# Mutating an antibody Fv against a Lacticaseibacillus Xre-family regulator

The target was a transcriptional regulator of the Xre family from Lacticaseibacillus, and the sequence used may represent one domain of it.

Target sequence: MLLSGEQIKQLRNARRISQVDLSRATGLSASLISSYEAGTRNVTQEASDKIAIAFNGITPINPAERTQTADLDDDKTLVKMNGIPLMPAEKALLKALAKAMLDQRK

The binder was an antibody Fv, which began as: VH: QVQLQQWGAGLLKPSETLSLTCAVYGGSFTEYIDSWIRQPPGKGLEWIGEIHSSGEPDYNPSLKSRVTMSVDTSKNQFSLKVSSVTAADTAVYFCARLDVDDPSKYVWGKGTTVTVSS VL: QSVLTQPPSASGTPGQRVSISCSGSSSNIGGNAVWWYQQLPGTAPKLLIFQNNKRPSGVPDRFSGSKSGTSASLAISGLRSEDEADYYCAAFDDDLDMQVFGTGTKVTVL

Structure prediction before any mutation:
Amino acid sequence: MLLSGEQIKQLRNARRISQVDLSRATGLSASLISSYEAGTRNVTQEASDKIAIAFNGITPINPAERTQTADLDDDKTLVKMNGIPLMPAEKALLKALAKAMLDQRK
Amino acid sequence: QVQLQQWGAGLLKPSETLSLTCAVYGGSFTEYIDSWIRQPPGKGLEWIGEIHSSGEPDYNPSLKSRVTMSVDTSKNQFSLKVSSVTAADTAVYFCARLDVDDPSKYVWGKGTTVTVSS
Amino acid sequence: QSVLTQPPSASGTPGQRVSISCSGSSSNIGGNAVWWYQQLPGTAPKLLIFQNNKRPSGVPDRFSGSKSGTSASLAISGLRSEDEADYYCAAFDDDLDMQVFGTGTKVTVL
């Protein structure tokens, strides 16, 4: 099934990720993703397949709070997984997911 | 209200480099596409190219070898350079910003008249 | 040859309906959304219709867009003197890999 630009925008917003984040997950340029979402270009089948695979591969973060506390919104907080520091874009994705989970509690 | 203000040198000699800057005032943008479009005297519109807020450009293939665009997100500005100008580059140059999250908010600058002398 | 072809002019009296055609191909209008711009004399273009048939806030509902096959149409119902302007269609062209504009239509209110 061919995704529309509107569907891409809805799916991306539901996951609270940026177009740059989706660009990294798909290998498509952020410019191209923006053109799809703005409706200036139609989505190709190849691009649709890459985007669909990327959305299926984005795993929700665990809502459970950690025993040690850190503030993800503090730019000075270093975030690691398995001893590896997260890149700024990876930290931004985690912030977006955490905000979505917090919004749902309201 | 979103407003675009553009500036740059309006009179050039052949072989010089055209350099234009556009600043965006108002609004709140997360993802956007900034474009340059030109209109020769008495003629229609020609797309020069566009640049995504990430800095990724796309250029009109017939102009690509002479065109460079950039975006400065910290200053909310974007720019156009066209090298090796000729009389054929004489036109009014418009900048425009497309809000990817709300395409109904596609705002154009007032234009800069550029004349390439003989 | 221009990629998107519009009639060079259209005219009507106040209150009439005026339609502007935009003829393209499968590589542009046939595959991609059509946008319309209004350019009042001496001013910059302004977005009038986006994504074939959607109106920005502030654009009167007497302006409407439609698309069928490789052609698009802008209709102005209830024509007013302030509608006297140049009108351009636009679409991305997949073969040329660029945004293309129509040849433009000058609307005159008689």
């Amino acid at each position: 099934m061919l995704l529309s630009g509107e569907q891409i925008k809805q799916l991306r917003n539901a996951r609270r990720i940026s177009q740059v984040d989706l660009s990294r997950a798909t290998g498509l340029s952020a410019s191209l993703i923006s053109s799809y979402e703005a409706g200036t270009r139609n989505v190709t089948q190849e691009a649709s397949d890459k985007i669909a695979i990327a959305f299926n591969g984005i795993t929700p973060i665990n809502p459970a709070e950690r025993t040690q506390t850190a503030d993800l919104d503090d730019d000075k907080t270093l975030v690691k997984m398995n001893g590896i520091p997260l890149m700024p874009a990876e930290k931004a994705l985690l912030k977006a997911l955490a905000k979505a989970m917090l919004d749902q509690r309201k | 209200q979103v407003q675009l203000q553009q500036w740059g040198a309006g009179l050039l000699k052949p072989s010089e480099t055209l350099s234009l800057t556009c600043a965006v005032y108002g609004g709140s943008f997360t993802e956007y596409i900034d474009s340059w479009i030109r209109q020769p005297p008495g003629k229609g519109l020609e797309w020069i190219g566009e640049i995504h807020s990430s800095g990724e450009p796309d250029y009109n293939p017939s102009l690509k070898s002479r065109v460079t665009m950039s975006v400065d997100t910290s200053k909310n500005q974007f720019s156009l350079k066209v090298s090796s100008v000729t009389a054929a580059d004489t036109a009014v140059y418009f900048c425009a910003r497309l809000d990817v999250d709300d395409p109904s908010k596609y705002v154009w600058g007032k234009g800069t008249t550029v004349t390439v002398s003989s | 040859q221009s990629v998107l072809t519009q009639p060079p002019s259209a005219s009507g009296t106040p209150g009439q309906r005026v339609s502007i055609s935009c003829s393209g191909s499968s590589s542009n209008i046939g595959g991609n959304a059509v946008w319309w711009y209004q350019q009042l004399p001496g001013t910059a273009p302004k977005l009038l219709i986006f994504q074939n048939n959607k109106r920005p806030s502030g654009v009167p509902d007497r302006f409407s867009g439609s698309k069928s096959g490789t052609s698009a149409s802008l209709a102005i119902s209830g024509l007013r003197s302030e509608d006297e302007a140049d009108y351009y269609c636009a679409a991305f062209d997949d073969d040329l890999d660029m945004q293309v504009f129509g040849t433009g239509t000058k609307v005159t209110v008689l």

The site on the target combined helical residues (K9, R12, Q19, V20, A30, S31, S34, S35, E37 and A38) with loop residues (S18, S29 and G39 through N42). Numbering here is sequential along each chain and follows no antibody scheme.

All structures and effects described below are a model's predictions, untested by experiment. The starting Fv could not be placed on the target with confidence. Each round mutated the parent sequence, meaning the best design up to that point, and was judged against it.

## Round 1: light Q99R

Light Q99R was predicted to boost binding. The Fv now took up a defined position, with the new CDR-L3 arginine hydrogen bonding to target S35 and T40 and lying against T40. Arginine is longer than glutamine and rich in hydrogen-bond donors, which probably suited it to these hydroxyl groups. The mutation was carried forward.

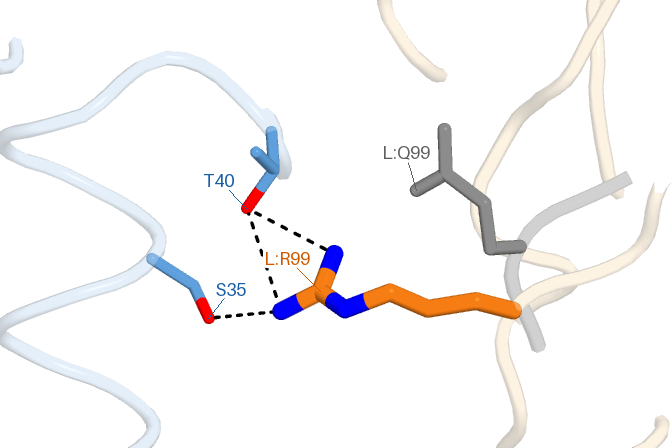
Light Q99R, with the old side chain in gray, the new one in orange, and target S35 and T40 in blue. In every panel, a dashed line is a polar contact in that particular model; only those that persist from model to model count as bonds in the text.

## Round 2: heavy E56L + light R99S

The predicted effect of heavy E56L + light R99S was strongly negative. In the parent sequence, heavy E56 in CDR-H2 rested against target S29 and A30 and hydrogen bonded to the backbone of A30 and S31. A leucine side chain cannot form such bonds, and serine lacks the reach of light R99. The model no longer found a reliable pose, though this round alone could not apportion the blame.

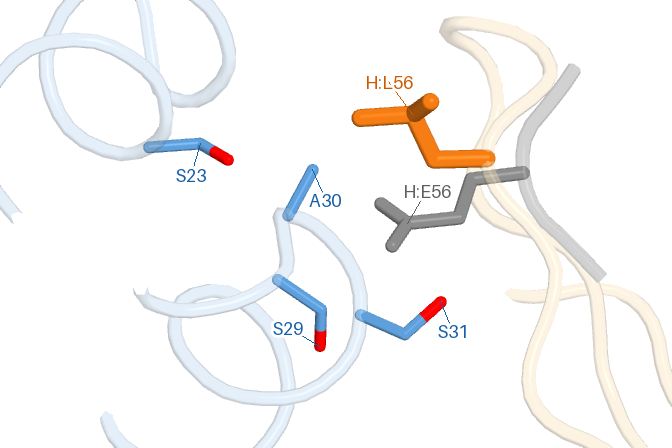
Heavy E56L beside target S23, S29, A30 and S31.

## Round 3: heavy L98D + light F92E

With heavy L98D + light F92E, the Fv was far less likely to bind, by the model. Heavy L98 in CDR-H3 had only grazed target A38, while light F92 in CDR-L3 had packed against target R41. Glutamate might seem a natural partner for that arginine, yet no convincing complex emerged. Losing the ring or putting a charge into CDR-H3 could each have been responsible.

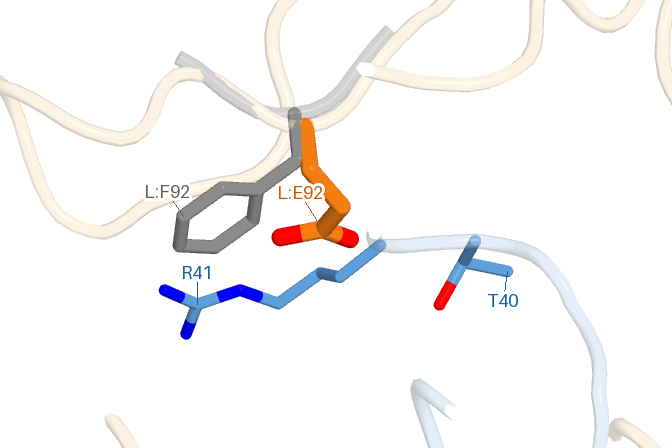
Light F92E, laid onto the earlier design's pose, with target T40 and R41.

## Round 4: heavy E56L

On its own, heavy E56L was predicted to diminish binding severely. The pose became uncertain even with light R99 intact, so this mutation was sufficient for a loss like that of round 2. The backbone at target A30 and S31 probably presented amide groups that a carboxylate could satisfy and a hydrocarbon could not.

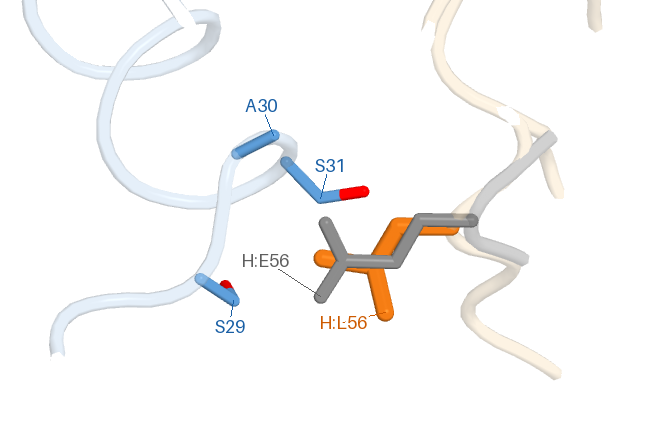
Heavy E56L, superimposed on the earlier design's pose, near target S29, A30 and S31.

## Round 5: light A33S + light F92Y

Light A33S + light F92Y had a positive predicted effect. In CDR-L1, alanine had scarcely reached target G39 and N42, whereas serine hydrogen bonded to the G39 backbone. Tyrosine preserved the ring's packing against target R41 and added a hydrogen bond to it.

Each mutation thus supplied a hydroxyl that found a partner, although their contributions could not be separated. Heavy-chain contacts shifted too, with the backbone of heavy V100 gaining a bond to target K9 and heavy D58 losing its bond to target S31. Both mutations were kept.

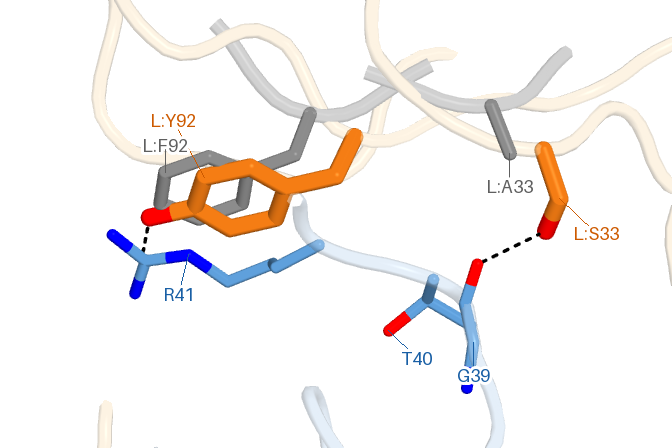
Light F92Y and light A33S with target G39, T40 and R41.

## Round 6: heavy V100L

Heavy V100L made binding much less likely, by the model. This CDR-H3 valine had touched target Q19 and bonded through its backbone to target K9, but the leucine variant could not be placed reliably. Leucine has the same backbone and similar chemistry, so the contacts did not explain so large a loss.

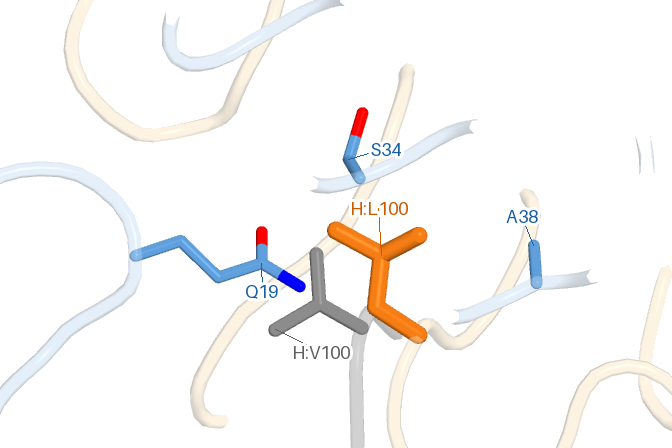
Heavy V100L among target Q19, S34 and A38.

## Round 7: heavy H52F + heavy S54G

Heavy H52F + heavy S54G was predicted to diminish binding sharply. In CDR-H2, phenylalanine spread across target Q19, A30, S31 and S34 but gave up the histidine's hydrogen bond to Q19. Glycine lost the serine's marginal contact with target V20 and A30.

Nearby, heavy E31 exchanged its bonds to the target backbone for a bond to the Q19 side chain, and came close to the like charge of target E37. Broader packing apparently did not offset disturbed polar contacts or a more flexible loop.

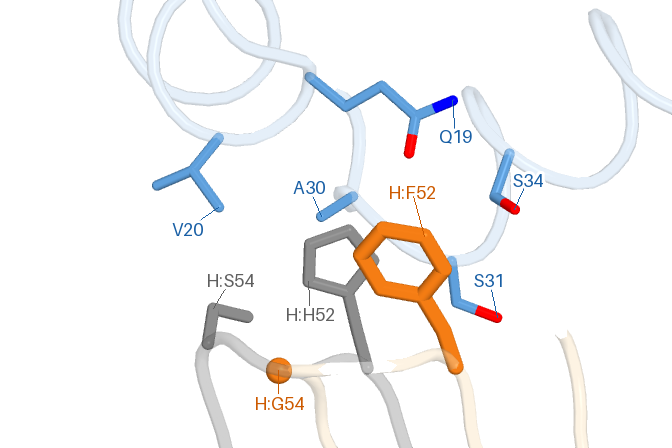
Heavy H52F and heavy S54G facing target Q19, V20, A30, S31 and S34.

## Round 8: light Y92N

For light Y92N, the predicted effect was strongly negative. Tyrosine had both packed against and hydrogen bonded to target R41, and without it the Fv had no dependable pose. Asparagine is polar but short, and offers no broad face to an arginine. Together with round 3, this suggested that the ring mattered.

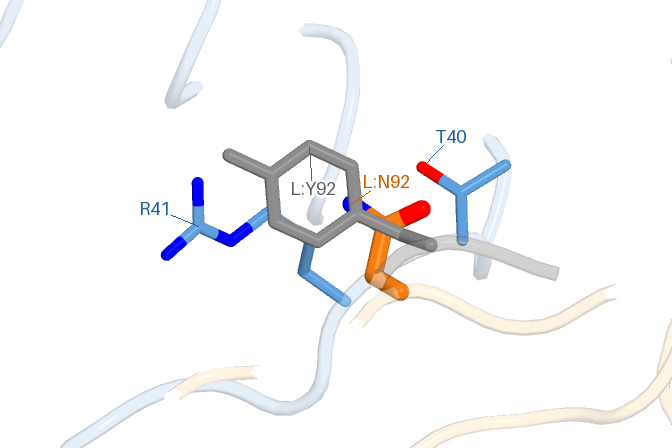
Light Y92N next to target T40 and R41.

## Round 9: light S33Q

By the model, light S33Q left the Fv far less likely to bind. Glutamine still touched target G39 but lost the hydrogen bond to its backbone, and neighbouring light N32 came away from target T40. A position so close to the target's main chain probably needed a small side chain.

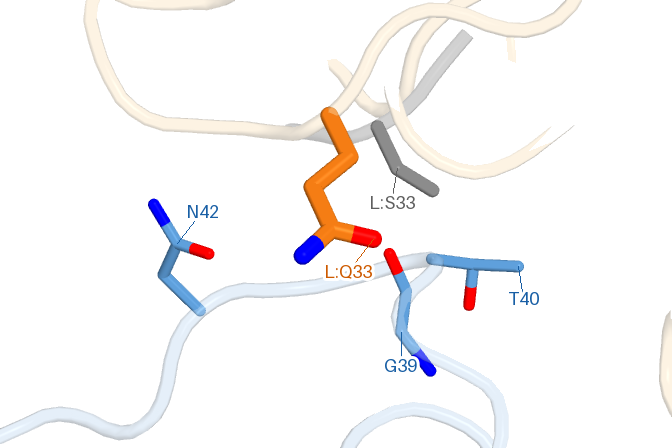
Light S33Q with target G39, T40 and N42.

## Round 10: light G31A + light N32E

Light G31A + light N32E was predicted to boost binding. In CDR-L1, glycine had only brushed target N42, but the alanine's backbone hydrogen bonded to it. Glutamate kept the asparagine's bond to the target N42 backbone, while its packing moved from target T40 and R41 to R41 and N42.

Elsewhere, light D94 gained a salt bridge with target R41, light R99 bonded to the target T40 backbone, and heavy H52 bonded to target S34, although heavy E31 and V100 lost some contact. The pair may have seated the light chain better on the target loop, and both entered the parent sequence.

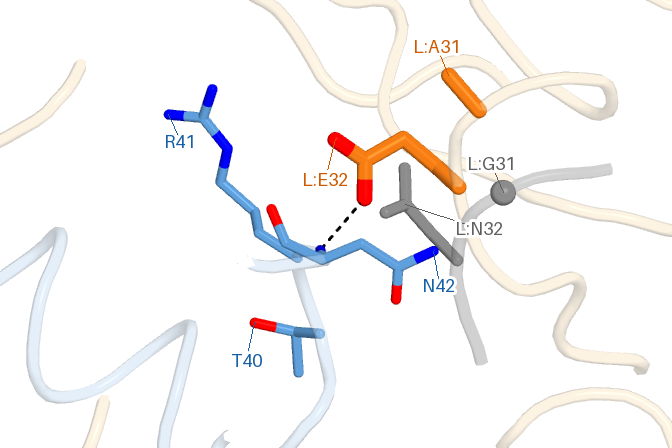
Light N32E and light G31A alongside target T40, R41 and N42.

## Round 11: light E32D

The predicted effect of light E32D was negative. Aspartate retained the bond to the target N42 backbone but no longer packed against R41 or N42. Since the charge was unchanged, glutamate's extra methylene seemed to provide useful reach.

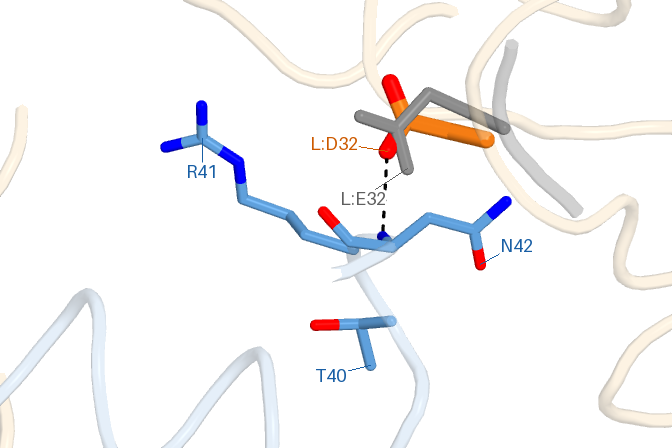
Light E32D near target T40, R41 and N42.

## Round 12: heavy D101R + light R99G

Heavy D101R + light R99G was predicted to diminish binding greatly. Heavy D101 in CDR-H3 had formed a salt bridge with target K9, whereas arginine, sharing the lysine's charge, made only glancing contact. Glycine removed the bonds from light R99 to target S35 and T40, and light Y92 lost its bond to target R41. Both mutations plausibly hurt, but neither was tested alone.

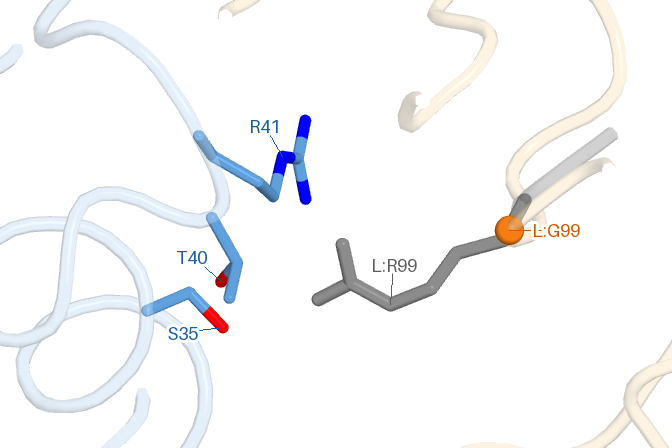
Light R99G with target S35, T40 and R41.

## Round 13: heavy E31Y + heavy S54I

After heavy E31Y + heavy S54I, the Fv was more likely to bind, by the model. The CDR-H1 tyrosine lay against target Q19, as glutamate had, and added a hydrogen bond to its backbone. Isoleucine packed against target Q19, V20 and A30, where serine had made little contact.

In exchange, heavy H52 lost its bond to target Q19, and heavy E56 lost its bonds to the backbone of target A30 and S31. The pair was carried forward without showing which mutation gave the net gain.

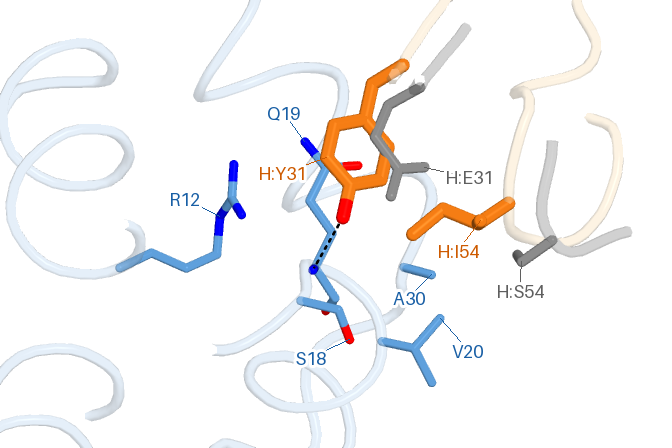
Heavy E31Y and heavy S54I with target R12, S18, Q19, V20 and A30.

## Round 14: heavy Y31T + light E32D

Heavy Y31T + light E32D had a negative predicted effect. Threonine hardly reached target Q19, aspartate again lost the packing against target R41 and N42, and heavy V100 lost its backbone bond to target K9. Because light E32D had been unfavorable alone, the cost of removing the tyrosine remained uncertain.

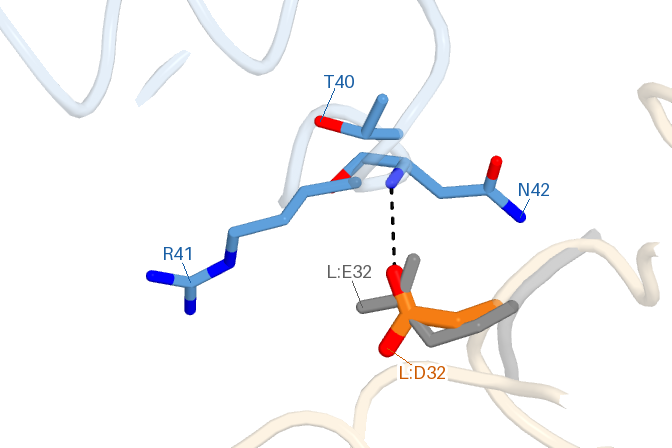
Light E32D beside target T40, R41 and N42.

## Round 15: heavy I54S

Heavy I54S, a reversion, was predicted to boost binding. Serine only skimmed target V20 and A30, but heavy E56 regained its bond to the target A30 backbone. Heavy Y31 traded its bond to the target Q19 backbone for packing and a hydrogen bond with target R12.

The smaller residue probably left its neighbours room to settle, and it was kept. The new parent sequence differed from that produced in round 10 only by heavy E31Y, pointing to the tyrosine as the useful part of round 13.

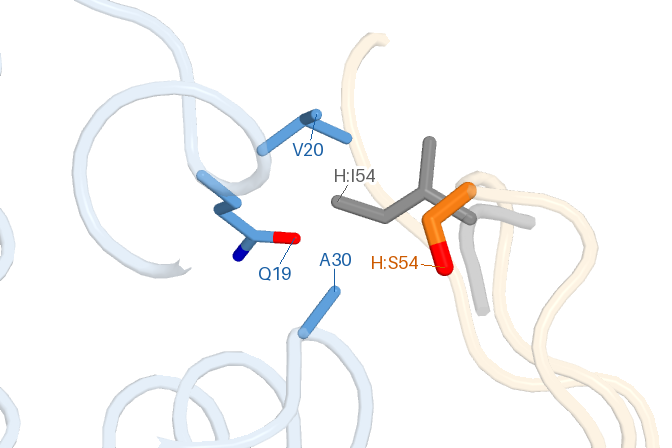
Heavy I54S opposite target Q19, V20 and A30.

## Round 16: light E32N + light R99Q

Light E32N + light R99Q, which restored the starting residues at both positions, made binding less likely, by the model. Asparagine held the bond to the target N42 backbone but lost the packing against R41. Glutamine made no lasting contact where arginine had bonded to target T40. The result agreed with the earlier preference for longer side chains here, without separating their effects.

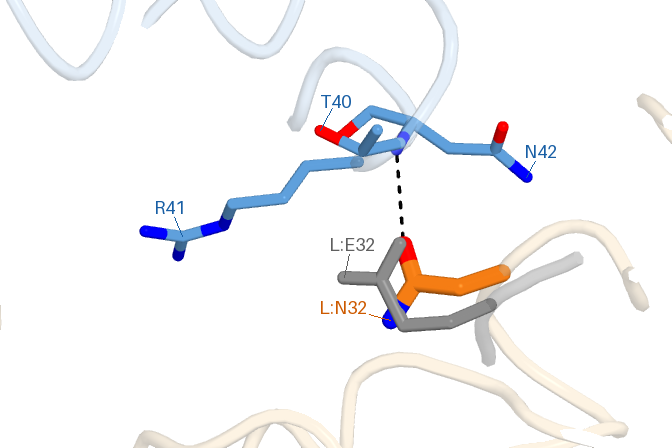
Light E32N with target T40, R41 and N42.

## Round 17: heavy E56Y + heavy V100W

For heavy E56Y + heavy V100W, the predicted effect was negative. Tyrosine packed against target V20 and A30 but lacked the glutamate's hydrogen bonds to A30 and S31. Tryptophan lay against target K9, E37 and A38 and bonded to S34, while the backbone bond to K9 disappeared.

Salt bridges formed from heavy D101 to target K9 and from light E32 to target R41, but heavy Y31 lost its hold on target R12 and Q19. The losses apparently outweighed the gains. Since tryptophan could be accommodated, bulk alone was unlikely to explain round 6.

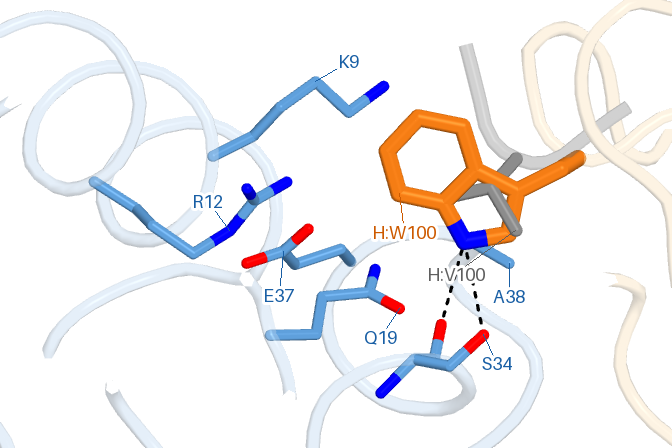
Heavy V100W amid target K9, R12, Q19, S34, E37 and A38.

## The resulting design

The best design came from round 15 and carried heavy E31Y with light G31A + N32E + A33S + F92Y + Q99R. By the model, it was far more likely to bind than the starting Fv, and its interface was predicted with confidence.

Final sequence: VH: QVQLQQWGAGLLKPSETLSLTCAVYGGSFTYYIDSWIRQPPGKGLEWIGEIHSSGEPDYNPSLKSRVTMSVDTSKNQFSLKVSSVTAADTAVYFCARLDVDDPSKYVWGKGTTVTVSS VL: QSVLTQPPSASGTPGQRVSISCSGSSSNIGAESVWWYQQLPGTAPKLLIFQNNKRPSGVPDRFSGSKSGTSASLAISGLRSEDEADYYCAAYDDDLDMRVFGTGTKVTVL

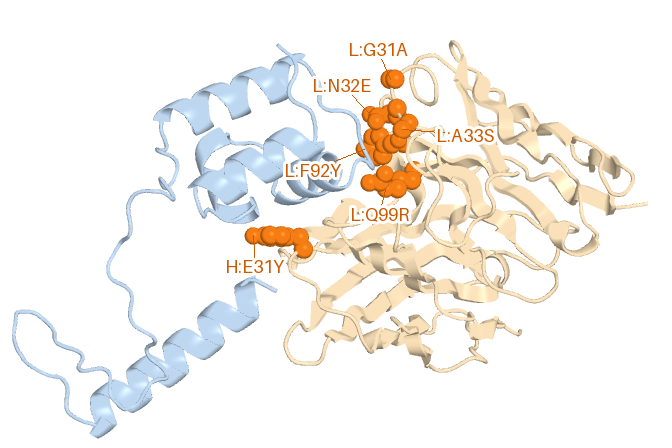
The whole final complex, with the target in pale blue, the binder in pale orange, and side chains that differ from the start as orange spheres.

## What this target wants from a binder

Along the target loop from G39 to N42, the predictions favored closely fitted polar contacts from the light chain. Target T40 was best served by a long donor, light R99, with light W35 packed against it. Target R41 favored an aromatic ring at light 92 and a long acidic side chain at light 32, with light D94 supplying the salt bridge. Small residues, light A31 and S33, bonded to target N42 and G39 respectively.

On the helices, the predictions favored heavy Y31 against target R12 and Q19, and heavy E56 bonding to target A30 and S31. The preferred design also kept polar heavy H52 and D58 near target S34 and S31, a small serine at heavy 54, and heavy V100 against target E37 and A38.

They argued against leucine at heavy 56 or 100, glutamine at light 33, loss of the ring at light 92, and shorter side chains at light 32 or 99. Extra hydrophobic packing in CDR-H2 was generally a poor predicted trade when it displaced hydrogen bonds.